Biochemist: This site on the Peptidase S59 domain of Chaetomium thermophilum nucleoporin NUP145 mixes greasy side chains with charged ones. How does an antibody Fv cover the former without stranding the latter away from water?

The target sequence is: PGAYWMSPTADDIRAMNRMQRQRVVGFTVGRENVGSVQFKVPVDLSNINLDDLFGTIVILEPRSATVYPNAAKKPPMGKGLNVPALISLEHSWPRGGPTIKGRRLERHIERLKSIPDTTFESYDPETGVWAFSVEHF

The starting Fv is: VH: QVQLVQSGAEVKKPGASVKVSCKASGYTYYLYYINWVRQATGQGLEWMGWITPAVDGTGYAQKFQGRVTMTRNTSISTAYMELSSLRSEDTAVYYCARRVIKGSLNYIDYWGQGTTVTVSS VL: QSVLTQPPSVSAAPGQKVTISCSGSSSSFERRPFSWYQQLPGTAPKLLIYDNNKRPSGIPDRFSGSKSGTSATLGITGLQTGDEADYYCGTLDSGWTYRWVFGGGTKLTVL

The two are predicted to dock like this:
């Protein structure tokens, strides 16, 4: 499994003043060879310990993305990282891998489109990159 | 193959607006920022701004604030740059370019072919 | 706004080595990844070096990059007439607004 990363970097976020940290535009958490979560609105990072973000608040594993695995600690919709987001997961091929075509590929895309509480955005059969949006976590 | 294909050359009068398009292919459009850069004849590269196709976000260079609007139509993988109140000094080649932002990695990797905009009376 | 300063021109004979400097005006550049772009006459720029010293596929190893503090250097060995071009450095001006800055460019003449 690859390393986690964030953009802006943790160092850049720590260099912000308080007002800037309360409104971070384009905040993204990713993991090499796994995928990413891009938050669609400015987020307030002023009350989040960046050292405890990777693998705790944001969990990226093969074909899986979770934000706030502990529901007791999840903020209300629109607060913290519980905001609309674009999620991208690499290597999300159906069984049989990237060469699957025709009806099996169509069924895979239909399955991805049917996942509750998500909005399908795209699927690239060559790379297996599946992109979808959520309104909240 | 990553490709960025831009709209054709434009001739405009001072005071008019121009809207340049940039159609992306060969990659997952949502995952990358699009930057706009211009270059007047015999001059260097001048960064104008960025747009992310997936989120509510743009950023403009101070010089263009108030005159530039960057938009997108994600369903056709196309970014747009509109520059208003054109002056003769806006005559330049306008490029769109893909920008990688992944942690500490931050660079422009693929460029469109350029769109020549000529502003003359 | 922060500035990247490059020499306006450099020249050298075929087969020689040349370096092109890129000096940053702000201490914030110390932590920024630099990239270099080649612009052949009449064409769009092309990425030569990213992340200070990495080459994309297809860029020969006679092109190299390095960084010291707020300054970056592009090195070109074994100069060829086809290397005659404008060269630009670029980096992130602000980490949280993603503002970008290019150097003023350096014209390389191969004599």
């Amino acid at each position: 499994p690859g390393a986690y990363w964030m953009s802006p970097t943790a160092d850049d976020i720590r260099a912000m003043n308080r007002m800037q940290r309360q409104r971070v535009v384009g905040f993204t958490v990713g993991r090499e060879n796994v995928g990413s979560v891009q938050f669609k609105v400015p987020v307030d990072l002023s009350n989040i310990n960046l050292d405890d973000l990777f693998g705790t608040i944001v969990i990226l594993e093969p074909r899986s993305a979770t934000v706030y695995p502990n529901a007791a600690k999840k903020p209300p919709m629109g607060k913290g990282l519980n905001v609309p987001a674009l999620i991208s997961l690499e290597h999300s091929w159906p069984r049989g891998g990237p060469t699957i075509k025709g009806r099996r590929l169509e069924r895979h895309i239909e399955r991805l489109k049917s996942i509750p509480d998500t909005t399908f955005e795209s699927y690239d059969p060559e790379t297996g990159v599946w992109a979808f949006s959520v309104e909240h976590f | 193959q990553v490709q960025l294909v831009q709209s054709g050359a434009e001739v405009k009068k001072p005071g008019a607006s121009v809207k340049v398009s940039c159609k992306a292919s060969g990659y997952t459009y949502y995952l990358y920022y699009i930057n706009w850069v211009r270059q007047a004849t015999g001059q260097g590269l001048e960064w104008m701004g960025w747009i992310t196709p997936a989120v509510d976000g743009t950023g403009y260079a101070q010089k263009f604030q108030g005159r530039v609007t960057m938009t997108r139509n994600t369903s056709i993988s196309t970014a747009y740059m509109e520059l208003s109140s054109l002056r003769s000094e806006d005559t330049a080649v306008y490029y769109c370019a893909r920008r990688v932002i992944k942690g500490s990695l931050n660079y422009i990797d693929y460029w469109g072919q350029g769109t020549t905009v000529t502003v003359s009376s | 706004q922060s500035v990247l300063t490059q020499p306006p021109s450099v020249s050298a004979a075929p087969g020689q080595k040349v370096t092109i400097s890129c000096s940053g005006s702000s201490s914030s550049f110390e932590r920024r990844p630099f990239s270099w772009y080649q612009q052949l006459p009449g064409t769009a720029p092309k990425l030569l070096i990213y992340d200070n010293n990495k080459r994309p596929s297809g860029i020969p190893d006679r092109f190299s990059g390095s960084k010291s503090g707020t300054s970056a250097t592009l090195g070109i060995t074994g100069l060829q007439t086809g290397d005659e071009a404008d060269y630009y450095c670029g980096t992130l001006d602000s980490g949280w607004t993603y503002r970008w800055v290019f150097g003023g460019g350096t014209k390389l003449t191969v004599l």

Structural biologist: We can compare a ranked series of mutants, each built on the best so far, the working design. All structures and binding effects here are inferred by computation, not observed. Numbering is sequential along each chain, rather than by an antibody scheme.

Biochemist: What does heavy-chain p.Gly57Leu do?

Structural biologist: It scores slightly above the start and becomes the working design. Glycine at this CDR-H2 position has no stable partner, whereas leucine reaches target Val25. That hydrophobic contact may explain the small gain, although heavy-chain Val55 leaves target Gln38.

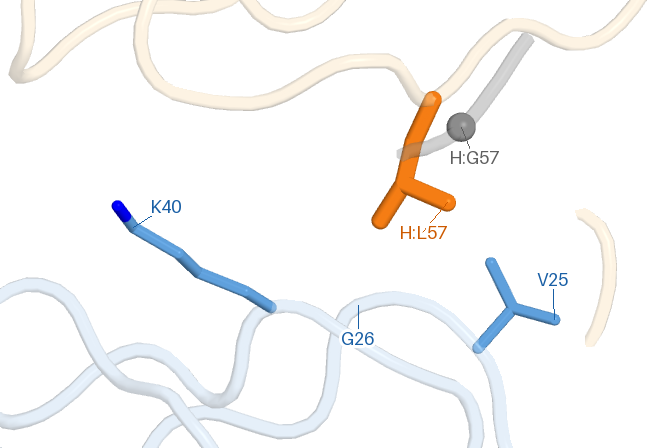
Heavy-chain p.Gly57Leu, with the old residue gray, the new one orange, and target Val25, Gly26 and Lys40 blue. Dashes in these pictures mark polar contacts in a single prediction; the text goes by what most predictions agree on, which may be fewer bonds.

Biochemist: And light-chain p.Tyr98Lys?

Structural biologist: Predicted binding is weaker, so tyrosine stays. Its ring in CDR-L3 rests on target Pro8. Lysine instead hydrogen-bonds to target Thr9 and forms a salt bridge with Asp12, in a different pose. These polar contacts apparently cannot make up for the original fit.

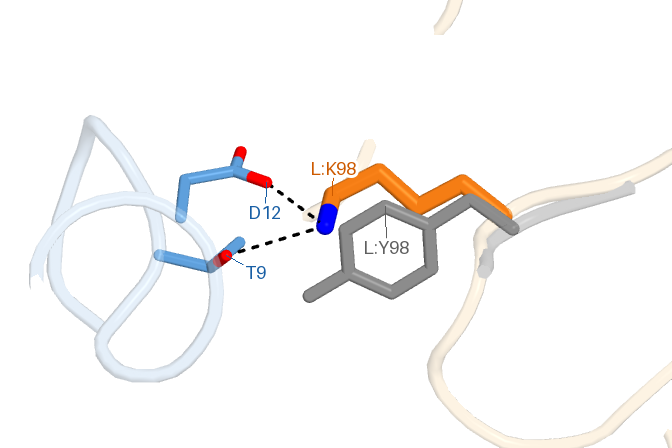
Light-chain p.Tyr98Lys near target Thr9 and Asp12, with the old binder overlaid on the new pose.

Biochemist: What about heavy-chain p.Ile101Thr / light-chain p.Gly95Tyr?

Structural biologist: The pair ranks far worse and is dropped. Either heavy-chain residue only grazes target Ser7. The tyrosine lies against target Asp12, Ala15 and Met16, where glycine made little contact, while CDR-H2 loses its packing with target Leu86 and Val25. The bulky ring may displace the Fv, but its effect is not isolated.

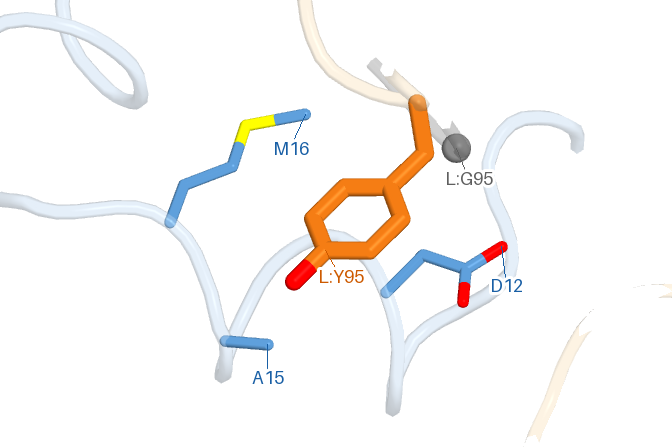
Light-chain p.Gly95Tyr with target Asp12, Ala15 and Met16.

Biochemist: How does heavy-chain p.Lys102Val / p.Gly103Leu fare?

Structural biologist: It scores far below the working design. In the unchanged CDR-H3, lysine lies against target Trp5 and the glycine backbone hydrogen-bonds to target Ser7. The mutant cannot be placed reliably, so disruption of that close approach is only an inference.

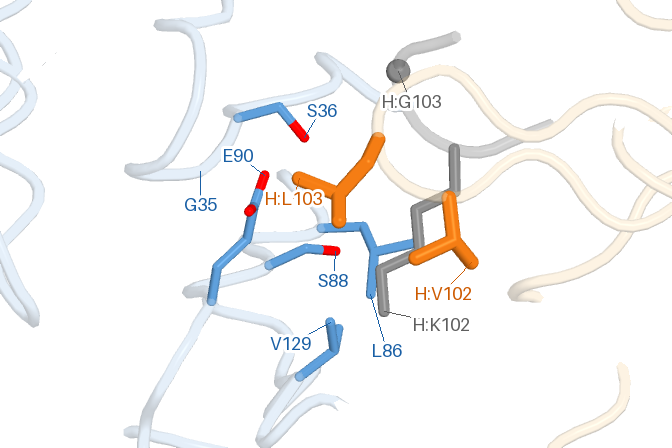
Heavy-chain p.Lys102Val / p.Gly103Leu near target Leu86, Ser88 and Glu90, with the old binder overlaid on the new pose.

Biochemist: And light-chain p.Arg31Lys?

Structural biologist: It ranks about the same, and arginine stays. In the working design, this CDR-L1 arginine forms a salt bridge with target Asp12, while lysine merely brushes target Asp11. The bridge seems to add little beyond having a positive charge nearby.

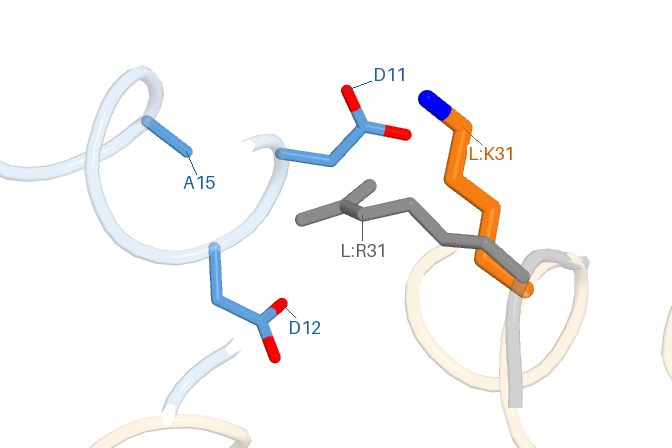
Light-chain p.Arg31Lys with target Asp11, Asp12 and Ala15.

Biochemist: What happens with heavy-chain p.Lys102Arg?

Structural biologist: It is expected to reduce affinity, so lysine remains. Both side chains meet target Trp5, but with arginine, heavy-chain Tyr30 loses target Glu121 and heavy-chain Ala54 loses target Leu86, while new hydrogen bonds form elsewhere. Charge alone seems insufficient; the broader guanidinium group may shift the fit.

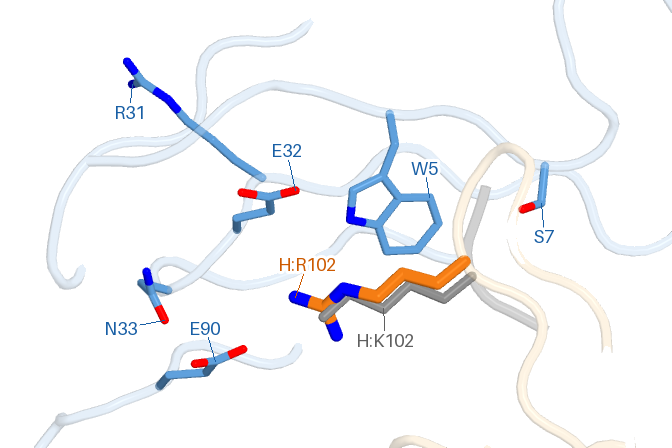
Heavy-chain p.Lys102Arg with target Trp5, Ser7, Glu32 and Glu90.

Biochemist: Consider heavy-chain p.Leu57Gln / p.Lys102Leu.

Structural biologist: Predicted binding is far weaker, and neither is kept. The replacements alter the partners of target Val25 and Trp5 together. Without a trustworthy pose, the contacts cannot tell us which matters more.

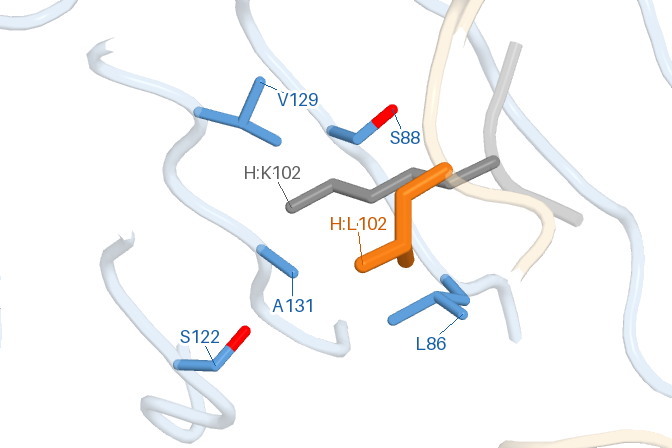
Heavy-chain p.Lys102Leu near target Leu86, Ser88 and Val129, with the old binder overlaid on the new pose.

Biochemist: What about heavy-chain p.Ala54Gly?

Structural biologist: The ranking hardly moves, so alanine stays. Removing its methyl group loosens contact with target Leu86, and heavy-chain Tyr30 slides from target Leu86 and Glu121 to Ser122 and Ala131. Those changes may roughly cancel.

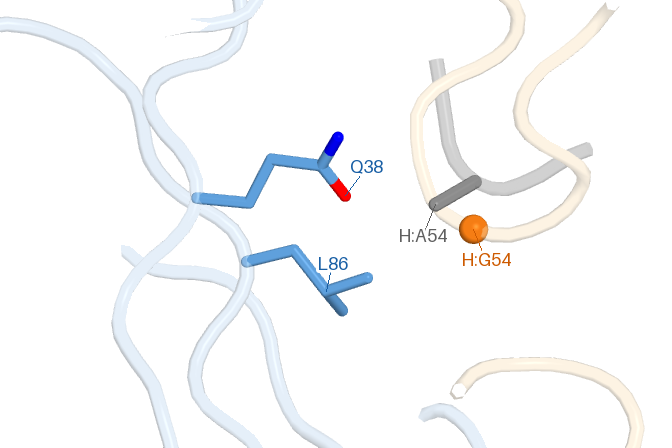
Heavy-chain p.Ala54Gly with target Gln38 and Leu86.

Biochemist: And heavy-chain p.Tyr30His / light-chain p.Gly95Val?

Structural biologist: This pair is expected to enhance affinity, and both enter the working design. Histidine in CDR-H1 keeps contact with target Leu86 and Glu121 and adds Ala131, though tyrosine's hydrogen bond to the glutamate goes. Valine settles against target Asp12, which glycine scarcely reached. Light-chain Trp96 gains hydrogen bonds to the target backbone at Gln20 and Arg23, while light-chain Arg32 loses its salt bridge to target Asp12. A compact side chain may suit that helix better than the earlier tyrosine, but neither replacement can take sole credit.

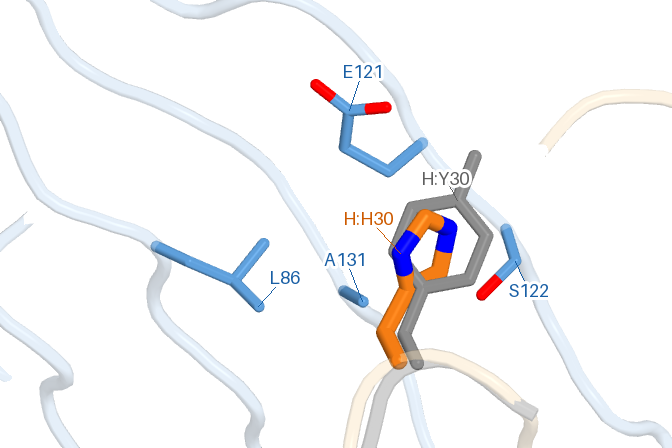
Heavy-chain p.Tyr30His with target Leu86, Glu121, Ser122 and Ala131.

Biochemist: How does light-chain p.Trp96Ser / p.Tyr98Met compare?

Structural biologist: It ranks worse, so both aromatics stay. Serine still touches target Met16 and makes a backbone hydrogen bond with Val25, but gives up tryptophan's contacts with target Gln20 and Arg23. Methionine only skims the surface where tyrosine covered target Pro8 and bonded to the Ser7 backbone. The rings probably help by combining broad packing with hydrogen-bond donors.

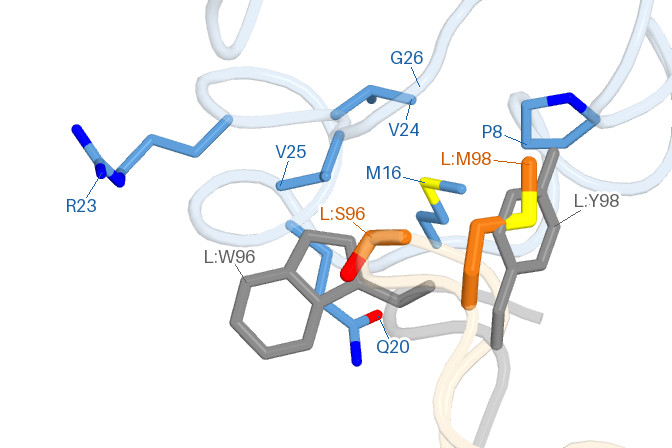
Light-chain p.Trp96Ser / p.Tyr98Met with target Pro8, Met16, Gln20, Arg23 and Val25.

Biochemist: What of heavy-chain p.Lys102Ile / p.Gly103Val?

Structural biologist: It scores far below the working design, and its placement is uncertain. Beta-branched residues restrict the backbone and might prevent this loop from meeting target Trp5 and Ser7 as lysine and glycine do.

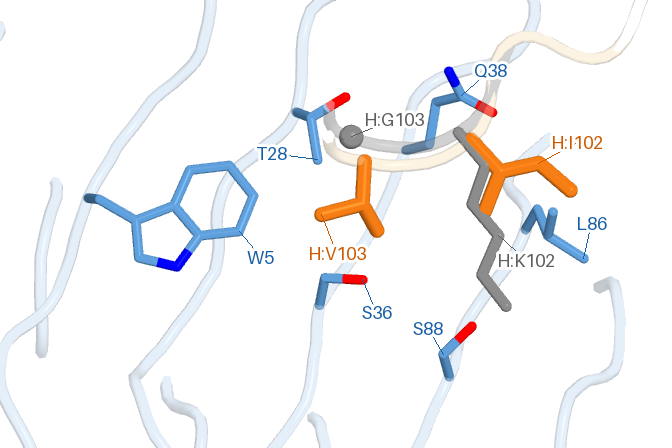
Heavy-chain p.Lys102Ile / p.Gly103Val near target Trp5, Gln38 and Leu86, with the old binder overlaid on the new pose.

Biochemist: And heavy-chain p.Leu57Met / p.Lys102Phe?

Structural biologist: Predicted binding is much weaker, and the pair is discarded. Methionine keeps leucine's contacts with target Val25 and Lys40 and adds Gly26, while phenylalanine still meets target Trp5. Those contacts do not explain so large a fall. Losing lysine's charge may contribute, as may the lost hydrogen bond between heavy-chain Thr52 and target Gln38.

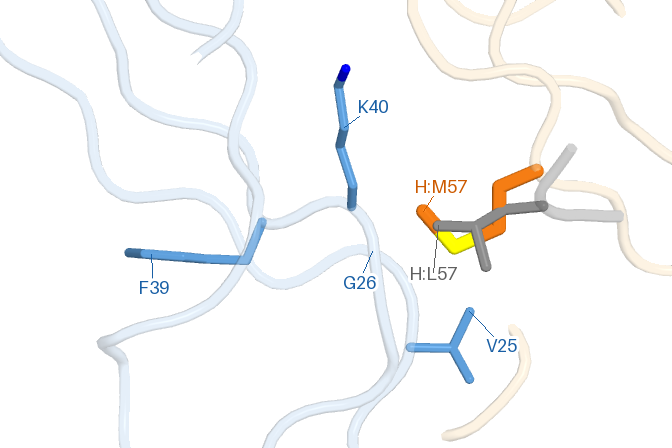
Heavy-chain p.Leu57Met with target Val25, Gly26, Phe39 and Lys40.

Biochemist: What does heavy-chain p.Val55Trp / light-chain p.Trp96Pro give?

Structural biologist: It scores below the working design, which stands. The new tryptophan extends valine's contact with target Lys40 to Gln38 and Leu86, but heavy-chain Thr52 and Ala54 lose those same partners, suggesting crowding. Proline still touches target Met16 and Gln20, yet has no donor to replace the indole's hydrogen bonds to the target backbone. Either change could be responsible.

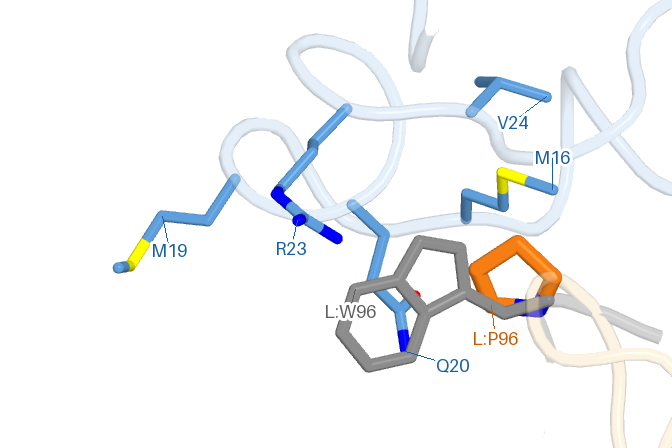
Light-chain p.Trp96Pro with target Met16, Gln20 and Arg23.

Biochemist: And heavy-chain p.Tyr33Trp / light-chain p.Trp96Tyr?

Structural biologist: It ranks better, and both are carried forward. Either heavy-chain ring only grazes target Gly26. The light-chain tyrosine preserves packing with target Met16 and Gln20 and the backbone bond to Arg23, though not that to Gln20. Nearby, light-chain Val95 reaches target Pro8, and light-chain Tyr98 packs against target Val25 and bonds to its backbone, as heavy-chain Trp50 and Leu57 release it. The smaller ring may let CDR-L3 settle more snugly, although the heavy-chain replacement could also contribute.

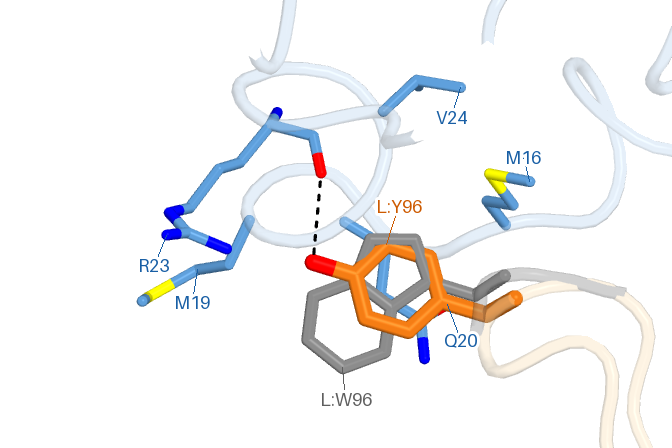
Light-chain p.Trp96Tyr with target Met16, Gln20 and Arg23.

Biochemist: What about light-chain p.Arg99Ser?

Structural biologist: Predicted binding is essentially unchanged, and arginine remains. Neither residue holds a lasting contact with the target, which fits that result despite some reshuffling around CDR-H1.

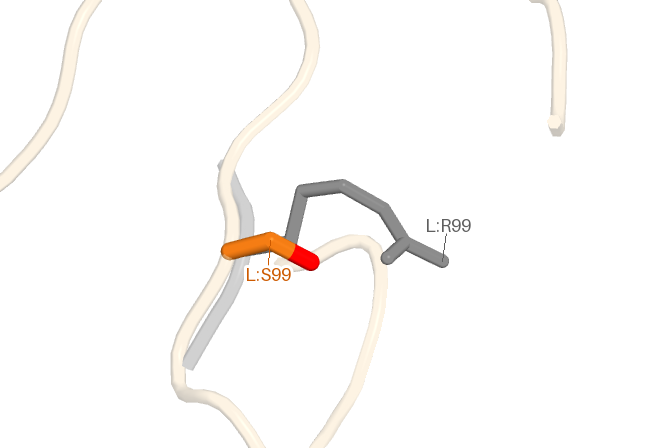
Light-chain p.Arg99Ser, with no target residue near enough to draw.

Biochemist: How about heavy-chain p.Ala54His / p.Gly103Val?

Structural biologist: It ranks far worse and is set aside. Larger residues replace the alanine against target Leu86 and the glycine bonded to target Ser7. Crowding is plausible, but there is no dependable pose to show it.

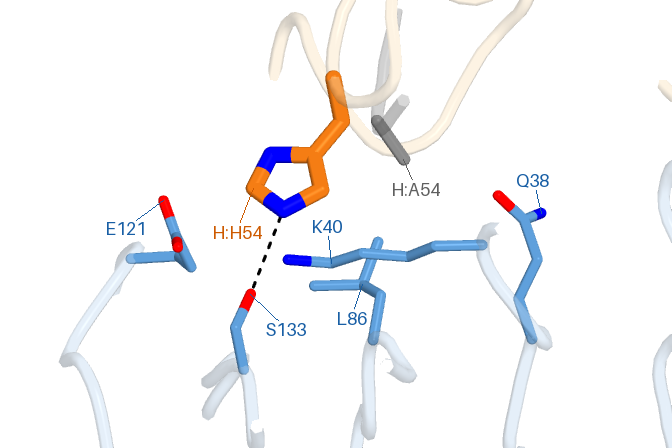
Heavy-chain p.Ala54His with target Gln38, Lys40, Leu86 and Glu121.

Biochemist: And heavy-chain p.His30Ile?

Structural biologist: It is expected to enhance affinity slightly and joins the working design. Like histidine, isoleucine lies against target Leu86 and Glu121, and neighbouring heavy-chain Leu31 now reaches that leucine too. This patch of strands appears to favor nonpolar packing, with no need for a ring or hydrogen bond.

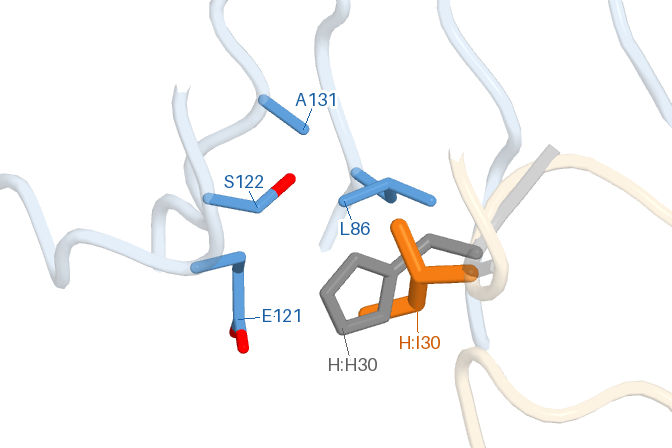
Heavy-chain p.His30Ile with target Leu86, Glu121, Ser122 and Ala131.

Biochemist: What does heavy-chain p.Thr28Met do?

Structural biologist: It scores about level, so threonine stays. Threonine touches target Val129, and methionine also reaches target Ser122, Tyr123 and Asp124. The cost of ordering a flexible side chain over partly polar ground may offset the wider contact.

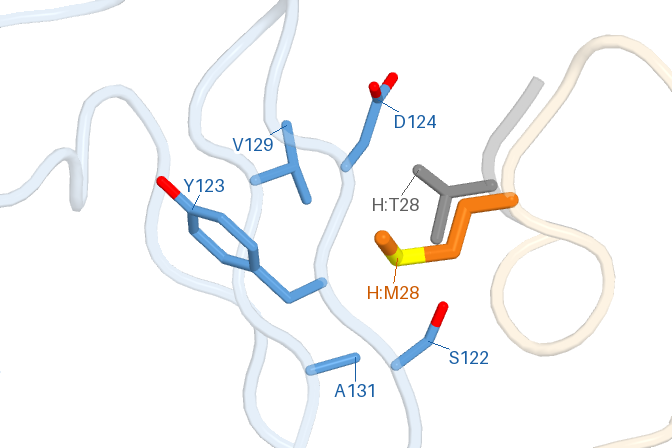
Heavy-chain p.Thr28Met with target Ser122, Tyr123, Asp124 and Val129.

Biochemist: And heavy-chain p.Val55Thr / p.Ser104Asp?

Structural biologist: It ranks about equally and is not adopted. Threonine resembles valine in shape and likewise rests on target Lys40, while aspartate, like serine, hardly reaches target Thr9. Neighbouring contacts with target Gln38 and Leu86 disappear without an evident net cost.

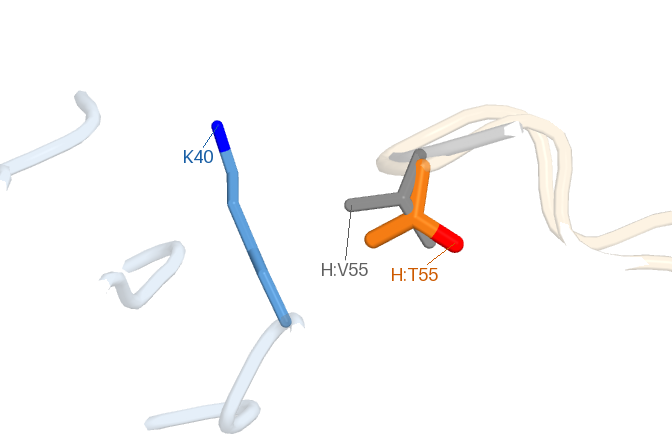
Heavy-chain p.Val55Thr with target Lys40.

Biochemist: Which design ranks best overall?

Structural biologist: The one carrying heavy-chain p.Tyr30Ile / p.Tyr33Trp / p.Gly57Leu and light-chain p.Gly95Val / p.Trp96Tyr. It scores far above the start, and its interface is confidently predicted.

Its sequence is: VH: QVQLVQSGAEVKKPGASVKVSCKASGYTYILYWINWVRQATGQGLEWMGWITPAVDLTGYAQKFQGRVTMTRNTSISTAYMELSSLRSEDTAVYYCARRVIKGSLNYIDYWGQGTTVTVSS VL: QSVLTQPPSVSAAPGQKVTISCSGSSSSFERRPFSWYQQLPGTAPKLLIYDNNKRPSGIPDRFSGSKSGTSATLGITGLQTGDEADYYCGTLDSVYTYRWVFGGGTKLTVL

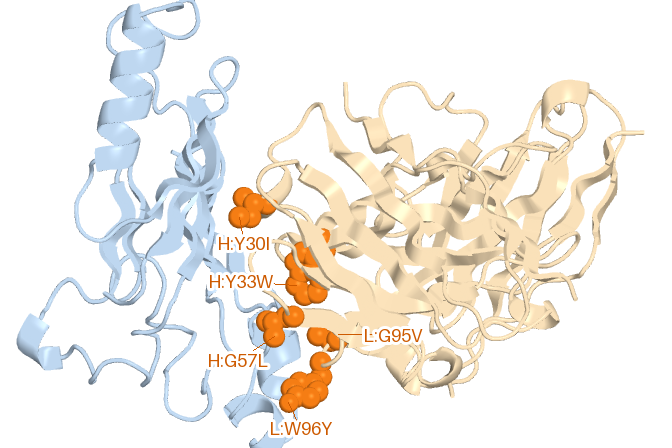
The whole final complex, with the target pale blue, the binder pale orange, and side chains that differ from the start as orange spheres.

Biochemist: So what does this target want from a binder?

Structural biologist: The predictions favor heavy-chain Lys102 against target Trp5 and heavy-chain Gly103 bonded to target Ser7. Even arginine ranks worse than that lysine, and every mutant lacking the glycine ranks far worse, though it never changes alone. Around target Leu86, they favor aliphatic packing from heavy-chain Ile30 and Leu31, with compact CDR-H2 residues beside target Gln38 and Lys40. Leucine has a slight edge over glycine at heavy-chain position 57, although its initial contact does not persist.

In CDR-L3, they favor compact light-chain Val95 against target Pro8 and Asp12, and aromatic donors, light-chain Tyr96 and Tyr98, that cover target Met16, Gln20 and Val25 while bonding to backbone. They argue against hydrophobic replacements at heavy-chain positions 102 and 103, a bulky ring at light-chain position 95, and removing the rings at light-chain positions 96 and 98, with the caution that most of this evidence comes from paired replacements.